Target, a Vibrio oxidative stress defense protein (possibly a single domain of it): MNVKKSCLALLISMSAVSTAFADNSNYDFPHFITSGEGVVHAVPDQAEITMTAKYIAKTPEQAKIKVDLAVNKFMNDVKDIDETISIESANIRINPIYSYPDKGERVLESYESVRNVLLKTDDLEKLNGIISVGVNSGMNGLSSMVLKVADEDKYRDEARQLAFKSALNKAKTISDNFGFSRYKAYRVEYQSNSPQYQPMNLKANFAMSSEAKSNSYSNSTITFRDTVEVVYQADGTSYLDKKYF

Starting design, a 68-residue minibinder: DDEESSEELHEAAMEILEEILENAPPGAGIDELQKKFEEAFKEKFPDYDSSQIDLMFMFLMFLFKAKQ

This is the structural model for those sequences.
Amino acid sequence: MNVKKSCLALLISMSAVSTAFADNSNYDFPHFITSGEGVVHAVPDQAEITMTAKYIAKTPEQAKIKVDLAVNKFMNDVKDIDETISIESANIRINPIYSYPDKGERVLESYESVRNVLLKTDDLEKLNGIISVGVNSGMNGLSSMVLKVADEDKYRDEARQLAFKSALNKAKTISDNFGFSRYKAYRVEYQSNSPQYQPMNLKANFAMSSEAKSNSYSNSTITFRDTVEVVYQADGTSYLDKKYF
Amino acid sequence: DDEESSEELHEAAMEILEEILENAPPGAGIDELQKKFEEAFKEKFPDYDSSQIDLMFMFLMFLFKAKQ
Repeated sequence: MNVKKSCLALLISMSAVSTAFADNSNYDFPHFITSGEGVVHAVPDQAEITMTAKYIAKTPEQAKIKVDLAVNKFMNDVKDIDETISIESANIRINPIYSYPDKGERVLESYESVRNVLLKTDDLEKLNGIISVGVNSGMNGLSSMVLKVADEDKYRDEARQLAFKSALNKAKTISDNFGFSRYKAYRVEYQSNSPQYQPMNLKANFAMSSEAKSNSYSNSTITFRDTVEVVYQADGTSYLDKKYF
Repeated sequence: DDEESSEELHEAAMEILEEILENAPPGAGIDELQKKFEEAFKEKFPDYDSSQIDLMFMFLMFLFKAKQ
């Protein structure tokens, strides 16, 4: 509710901005160079989840049956939550499990069967139910969860427009402060960037804060960043160029 | 019904996690939190095995990190 009224522009200190640059020594006419940056923070509205069923049994067939029961139950039960949820299951993998008693001779002990299920949802409010159904269906692994936005082109286009506006505003500021009477874009260098999705790996790089945490997705954002570099040809006099260099 | 049981499970798991997070010392590692969660969860829901509990813990921690 409150997110709808507020600009999602968080004060984020972004230290690692990779920019394209141009060398001023390449141009023999009066000019200046600006770089524009646009940043848009999008609230996620989609999730992609990879869940796993993994079971061990004495025979390959028994291990396969256990996995297939869990996966089939999960896929059927999750449709009761939302029929529109996209579910794809991977091929089953069955591997023997050995032990190595003394002298290194191996003994076949059992078989492990593994099957991954990729789930895509457009309704983040249903994630809690989806995972609980997975647990109750016999799913027993979560290998990834990625929060996404459905309309990436919208946010990419917004970041691009902000980058262009940033470069144009800087050009006006430079021209006003240094007394150029006219300027126009001579060269535009633009490279479209992919959105920055944050794949989650909780086993690596986790640090606990002491603060209580909400179970809300509305506070996380996906950053769309775009940049542009523009060489402006400027009307200036040879006096100004020589005097200031 | 499965949907109602799943909602009760999730709500109980969230309460357990919130208590653990409130009481966790600064710098606690995820493995320590996972161990505490499993112990508390098994006490309340003894019929679940460790892998089911770990799935629930990992999901709730994904939600926690997504908030940050």

The site included a largely nonpolar surface formed by target Leu127, Ile131, Val135, Leu142 and Met145, bordered by polar Asn128, Ser132, Asn136 and Asn140. Alongside lay a target helix bearing Leu202, Lys203 and Phe206. The three-helix binder made most of its initial contacts through its third helix. All structures and effects described here came from computational prediction and assessment of the interface, not from experiment.

## Candidate 1

A28L+Q52W was predicted to bind worse than the starting design. Binder Ala28, in a loop, had rested against target Met208, while Gln52, in helix 3, had hydrogen-bonded to the backbone of target Val135. The candidate could not be placed reliably. Crowding or loss of that bond were plausible causes, and neither substitution was kept.

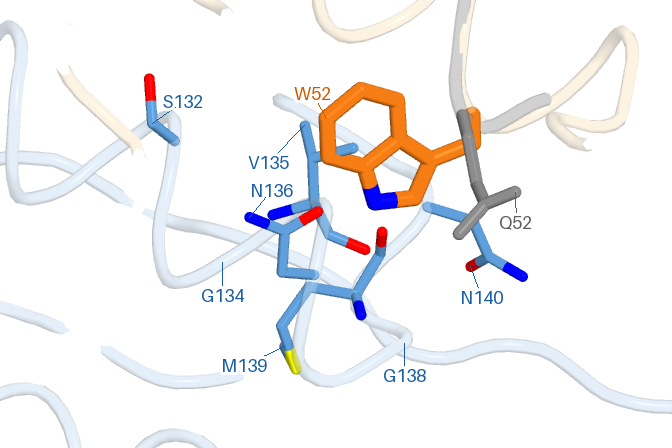
Q52W overlaid on the earlier pose near target Val135, Asn136 and Asn140, with the old side chain gray, the new one orange and target residues blue. These views use one predicted model apiece and draw its polar contacts as dashes; the text counts only contacts that most of the models share.

## Candidate 2

Computed binding went up with M58Y, which gave the new working design. In helix 3, methionine had touched target Leu202 and Lys203, whereas tyrosine touched only Leu202. Elsewhere, binder His10 gained a backbone hydrogen bond with target Ser132 and other contacts were exchanged. The rigid ring may have seated the helix better, although its own contacts did not explain the gain.

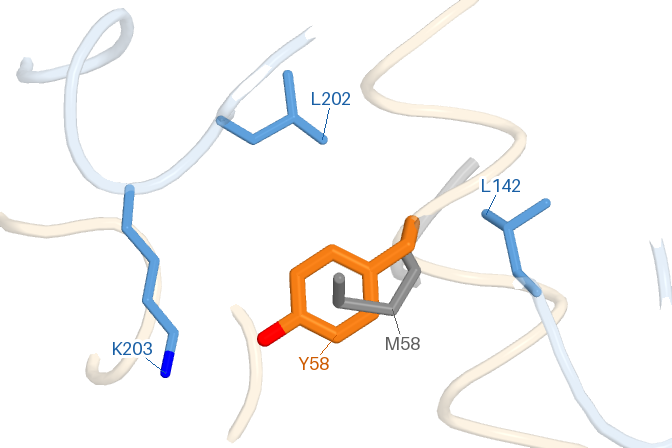
M58Y beside target Leu142, Leu202 and Lys203.

## Candidate 3

Q68M was predicted to be damaging and was discarded. The binder's last residue lay against target Tyr217 both before and after, but the pose shifted, and binder Pro26 and Ala28 left target Ser210 and Met208. A less polar terminus apparently did not compensate for the rearrangement.

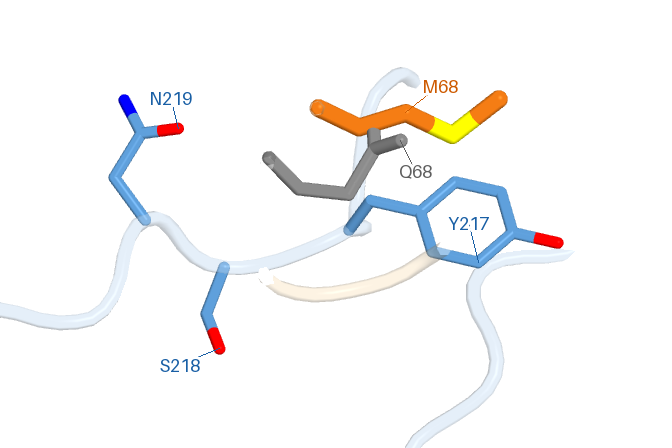
Q68M near target Tyr217, Ser218 and Asn219.

## Candidate 4

With Y48L+Y58F+M61A, computed binding fell sharply, and the working design stood. Binder Tyr48, in a loop, had touched target Val135 and hydrogen-bonded to Asn136. Binder Tyr58 and Met61 had met target Leu202 and Phe206, respectively. No dependable pose emerged, perhaps because both hydroxyl groups and some nonpolar bulk were removed at once.

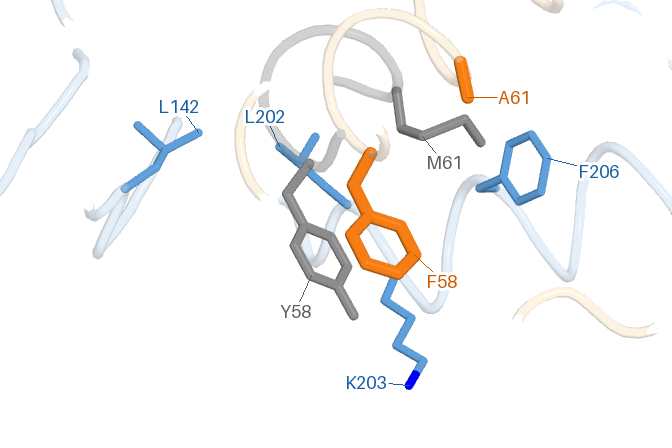
Y58F and M61A with target Leu142, Leu202, Lys203 and Phe206.

## Candidate 5

S51Y was predicted to bind far worse and was rejected. Binder Ser51, early in helix 3, had only grazed target Asn140, yet tyrosine there left the complex without a credible arrangement. The light contact probably concealed a space too narrow for an aromatic ring.

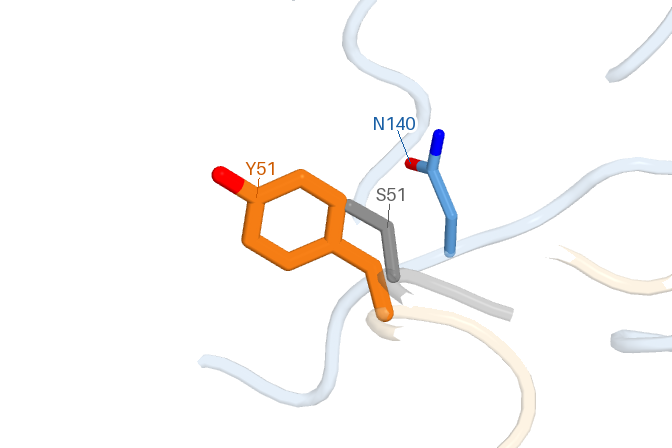
S51Y next to target Asn140.

## Candidate 6

E3I+K65Q was predicted to be advantageous, and both substitutions were carried forward. Binder Glu3, in helix 1, had no stable partner, while isoleucine brushed target Asp77, Asp80 and Ile81. Removing a negative charge near these aspartates may have eased repulsion. Binder Gln65 retained lysine's contact with target Met200 but lost Tyr217 and a hydrogen bond to the Asn205 backbone. The two effects were not separated.

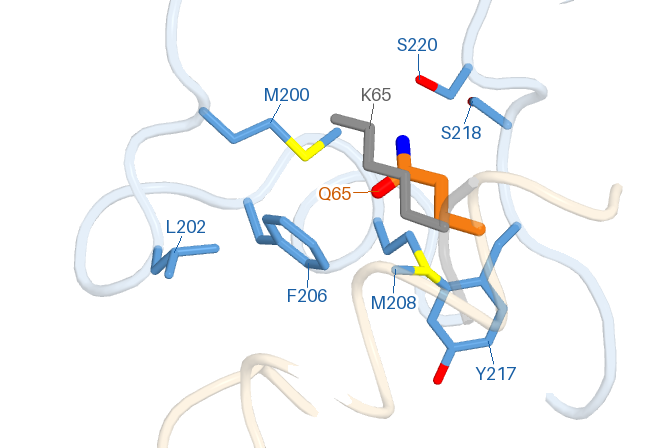
K65Q among target Met200, Phe206 and Tyr217.

## Candidate 7

I3R+M56K brought a large drop in computed binding and was dropped. Binder Ile3 had lightly touched target Asp77, Asp80 and Ile81, and Met56, in helix 3, had covered target Ile131, Ser132 and Val135. The new placement was uncertain. Arginine could in principle pair with aspartate, so lysine's charge on a mostly nonpolar patch was the likelier, though unproven, cause.

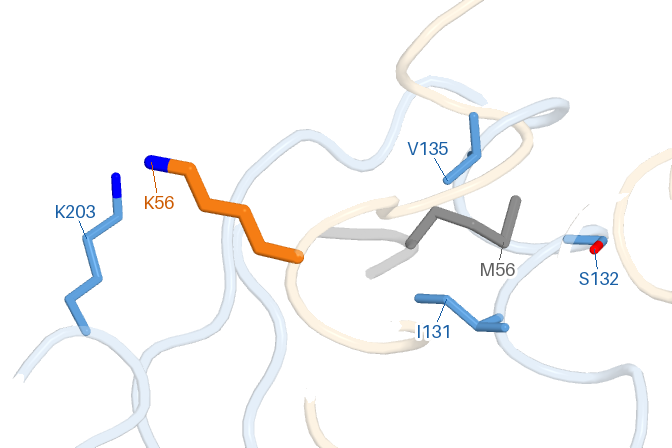
M56K overlaid on the earlier pose near target Ile131, Ser132 and Val135.

## Candidate 8

L9M+F62Y+A66Q was predicted to bind better and became the working design. In helix 1, Met9 kept leucine's contact with target Ser132 and also reached Val135. In helix 3, Tyr62 still met target Met145 and Met200 but exchanged Leu147 for Leu202, and binder residue 66 moved from target Leu147 to the fringes of Ser218 and Ser220. The pose shifted, bringing binder Ile3 against target Asp80. The gain might have reflected this overall refitting, and no single substitution could be credited.

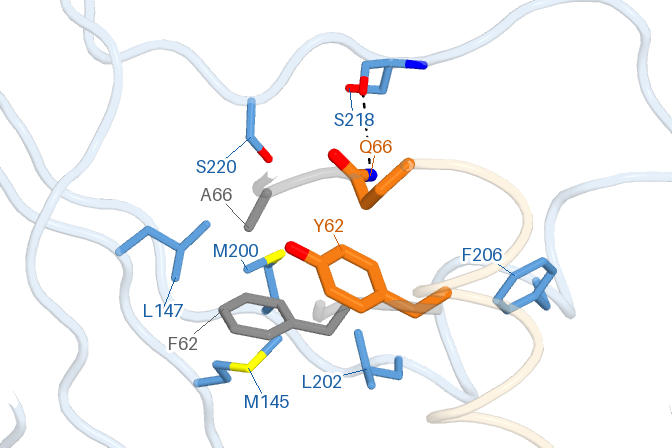
F62Y and A66Q with target Met145, Leu147, Met200, Leu202, Ser218 and Ser220.

## Candidate 9

Computed binding rose with F59W, which was retained. In the middle of helix 3, tryptophan preserved phenylalanine's contacts with target Leu127, Asn128, Ile131 and Leu202, extended to Met145, and hydrogen-bonded to Asn128. The larger indole, with its NH donor, seemed well matched to a hydrophobic hollow with a polar rim. Binder His10 and Ser51 also gained hydrogen bonds to target Asn128 and Asn140, respectively, although contacts with target Ala212 were lost.

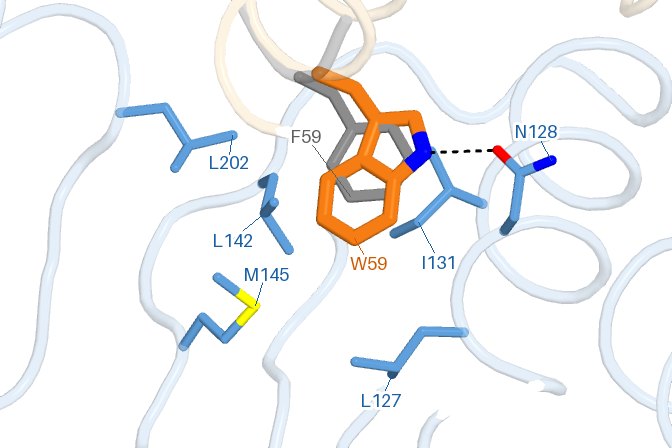
F59W among target Leu127, Asn128, Ile131, Met145 and Leu202.

## Candidate 10

I3L+I30A+L60M was predicted to bind worse and was not adopted. Binder Leu3 still met target Asp80 and Ile81, Ala30 in helix 2 still met target Phe206, and binder position 60 remained without a steady partner. These contacts explained little, but the smaller alanine may have covered Phe206 less fully, and binder His10 lost its hydrogen bond to target Asn128.

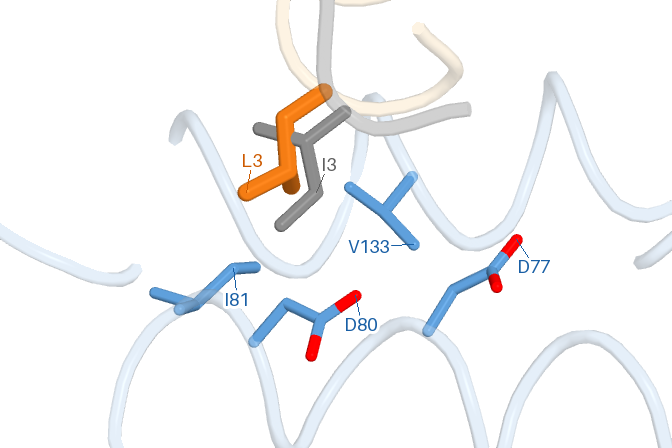
I3L near target Asp77, Asp80, Ile81 and Val133.

## Candidate 11

Y48V+Q66E lowered computed binding, leaving the working design unchanged. Binder Tyr48 had lain against target Val135 and Asn136 and hydrogen-bonded to the latter, whereas valine made no lasting contact. Binder residue 66 skimmed target Tyr217 in both forms. Lost reach at position 48 was the more evident explanation, though the added charge could have contributed.

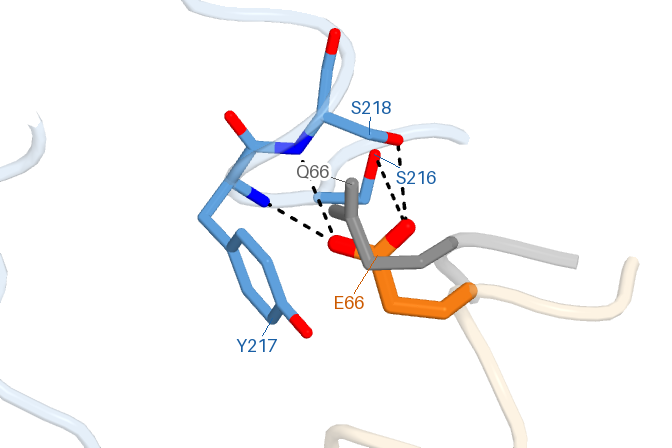
Q66E beside target Ser216, Tyr217 and Ser218.

## Candidate 12

A28W+M56N+M61T was predicted to be severely damaging and was set aside. Binder Ala28 had just reached target Ala212, Met56 had covered target Ser132 and Val135, and Met61 had leaned on target Phe206. No trustworthy pose resulted. Shorter, polar replacements for the methionines probably sacrificed hydrophobic contact, but a bulky tryptophan in the loop might also have interfered.

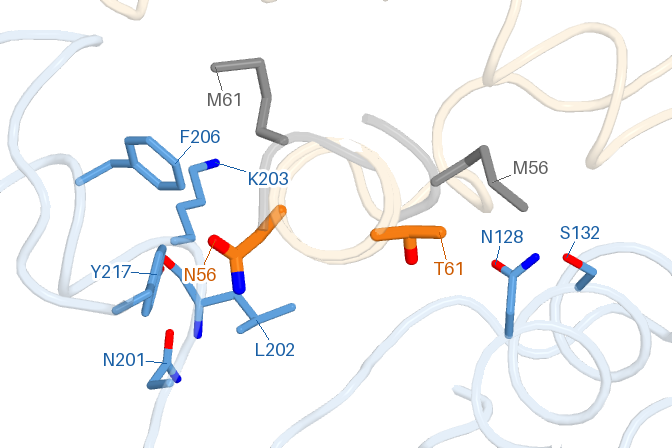
M56N and M61T overlaid on the earlier pose near target Ser132, Leu202 and Phe206.

## Candidate 13

S5R was predicted to be tolerated, with essentially no change, and Ser5 was kept. Both side chains made only glancing contact with target Asn136, suggesting that this helix 1 position was exposed enough to accommodate a long, charged residue without benefiting from it.

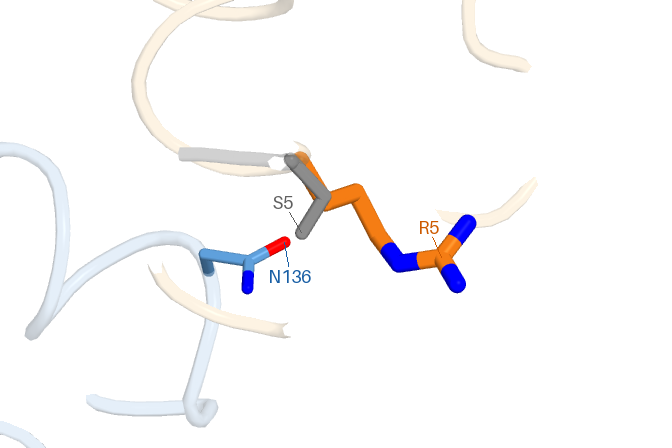
S5R next to target Asn136.

## Candidate 14

Computed binding went down steeply with W59A, so tryptophan remained. Binder Trp59 had engaged target Leu127, Ile131, Met145 and Leu202 and hydrogen-bonded to Asn128. With only a methyl group there, no convincing complex was obtained. This single substitution supported a role for the large ring as an anchor.

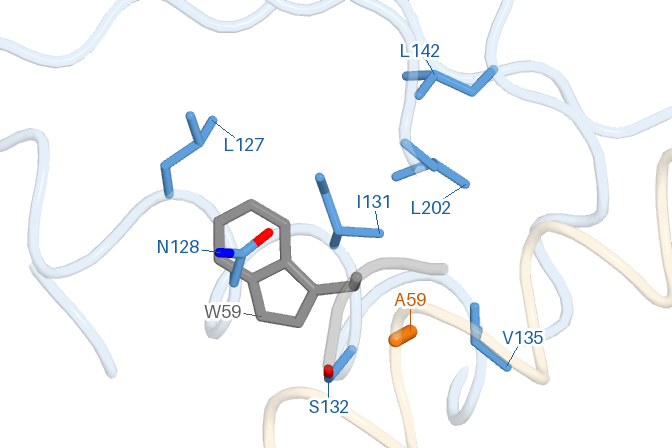
W59A with target Leu127, Asn128, Ile131 and Leu202.

## Candidate 15

L33F+Y48N+L60Y was predicted to bind worse and was not kept. Binder Phe33, in helix 2, met target Ala212 more firmly than leucine had, and Tyr60 newly grazed target Asn128 and Ser132. However, binder Asn48 only brushed target Val135 and lacked tyrosine's hydrogen bond to Asn136, while helix 1 lost contacts nearby. Polarity without length apparently could not replace Tyr48, although that substitution was not isolated.

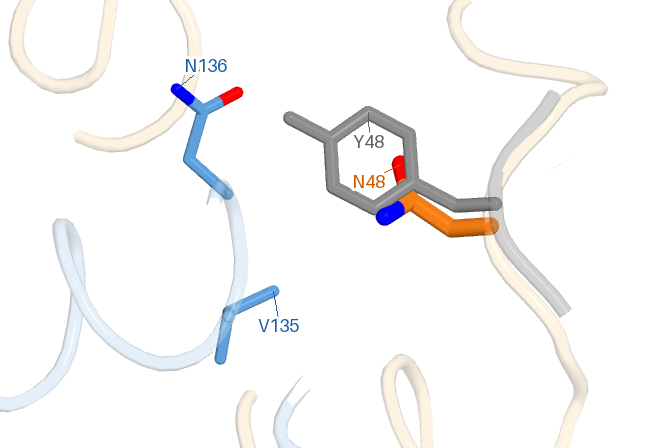
Y48N beside target Val135 and Asn136.

## Final design

Candidate 9 was the best overall and was predicted to bind far better than the starting design, with a confidently modelled interface. It carried E3I+L9M+M58Y+F59W+F62Y+K65Q+A66Q.

Final sequence: DDIESSEEMHEAAMEILEEILENAPPGAGIDELQKKFEEAFKEKFPDYDSSQIDLMFYWLMYLFQQKQ

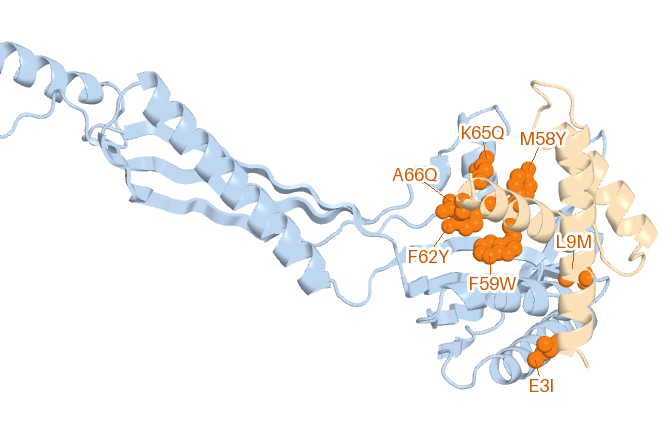
The final complex, with the target pale blue, the binder pale orange and side chains differing from the start as orange spheres.

The predictions favored a hydrophobic face on binder helix 3, centred on a large aromatic at position 59. Tryptophan did best there, spanning target Leu127, Ile131, Met145 and Leu202 while hydrogen-bonding to Asn128. Tyrosine was preferred to methionine at binder position 58 and finally lay against target Lys203 and Phe206. Binder Leu55, Met56, Met61 and Tyr62 extended the nonpolar cover from target Val135 to Phe206, though their individual contributions were not tested.

Around this core, the favored design used polar partners. Binder His10 hydrogen-bonded to target Asn128 and Ser132, Tyr48 to target Asn136, and the small Ser51 to target Asn140. Binder Asp2 and Asp54 formed salt bridges with target Lys73 and Lys203, respectively, and an uncharged Ile3 sat against target Asp80 and Ile81.

The predictions most clearly disfavored shrinking binder position 59 to alanine or enlarging position 51 to tyrosine, and methionine at 68 was also unfavorable. On the weaker evidence of combined substitutions, they argued against shortening Tyr48, placing polar or charged residues at 56, trimming Met61, and adding bulk at 28.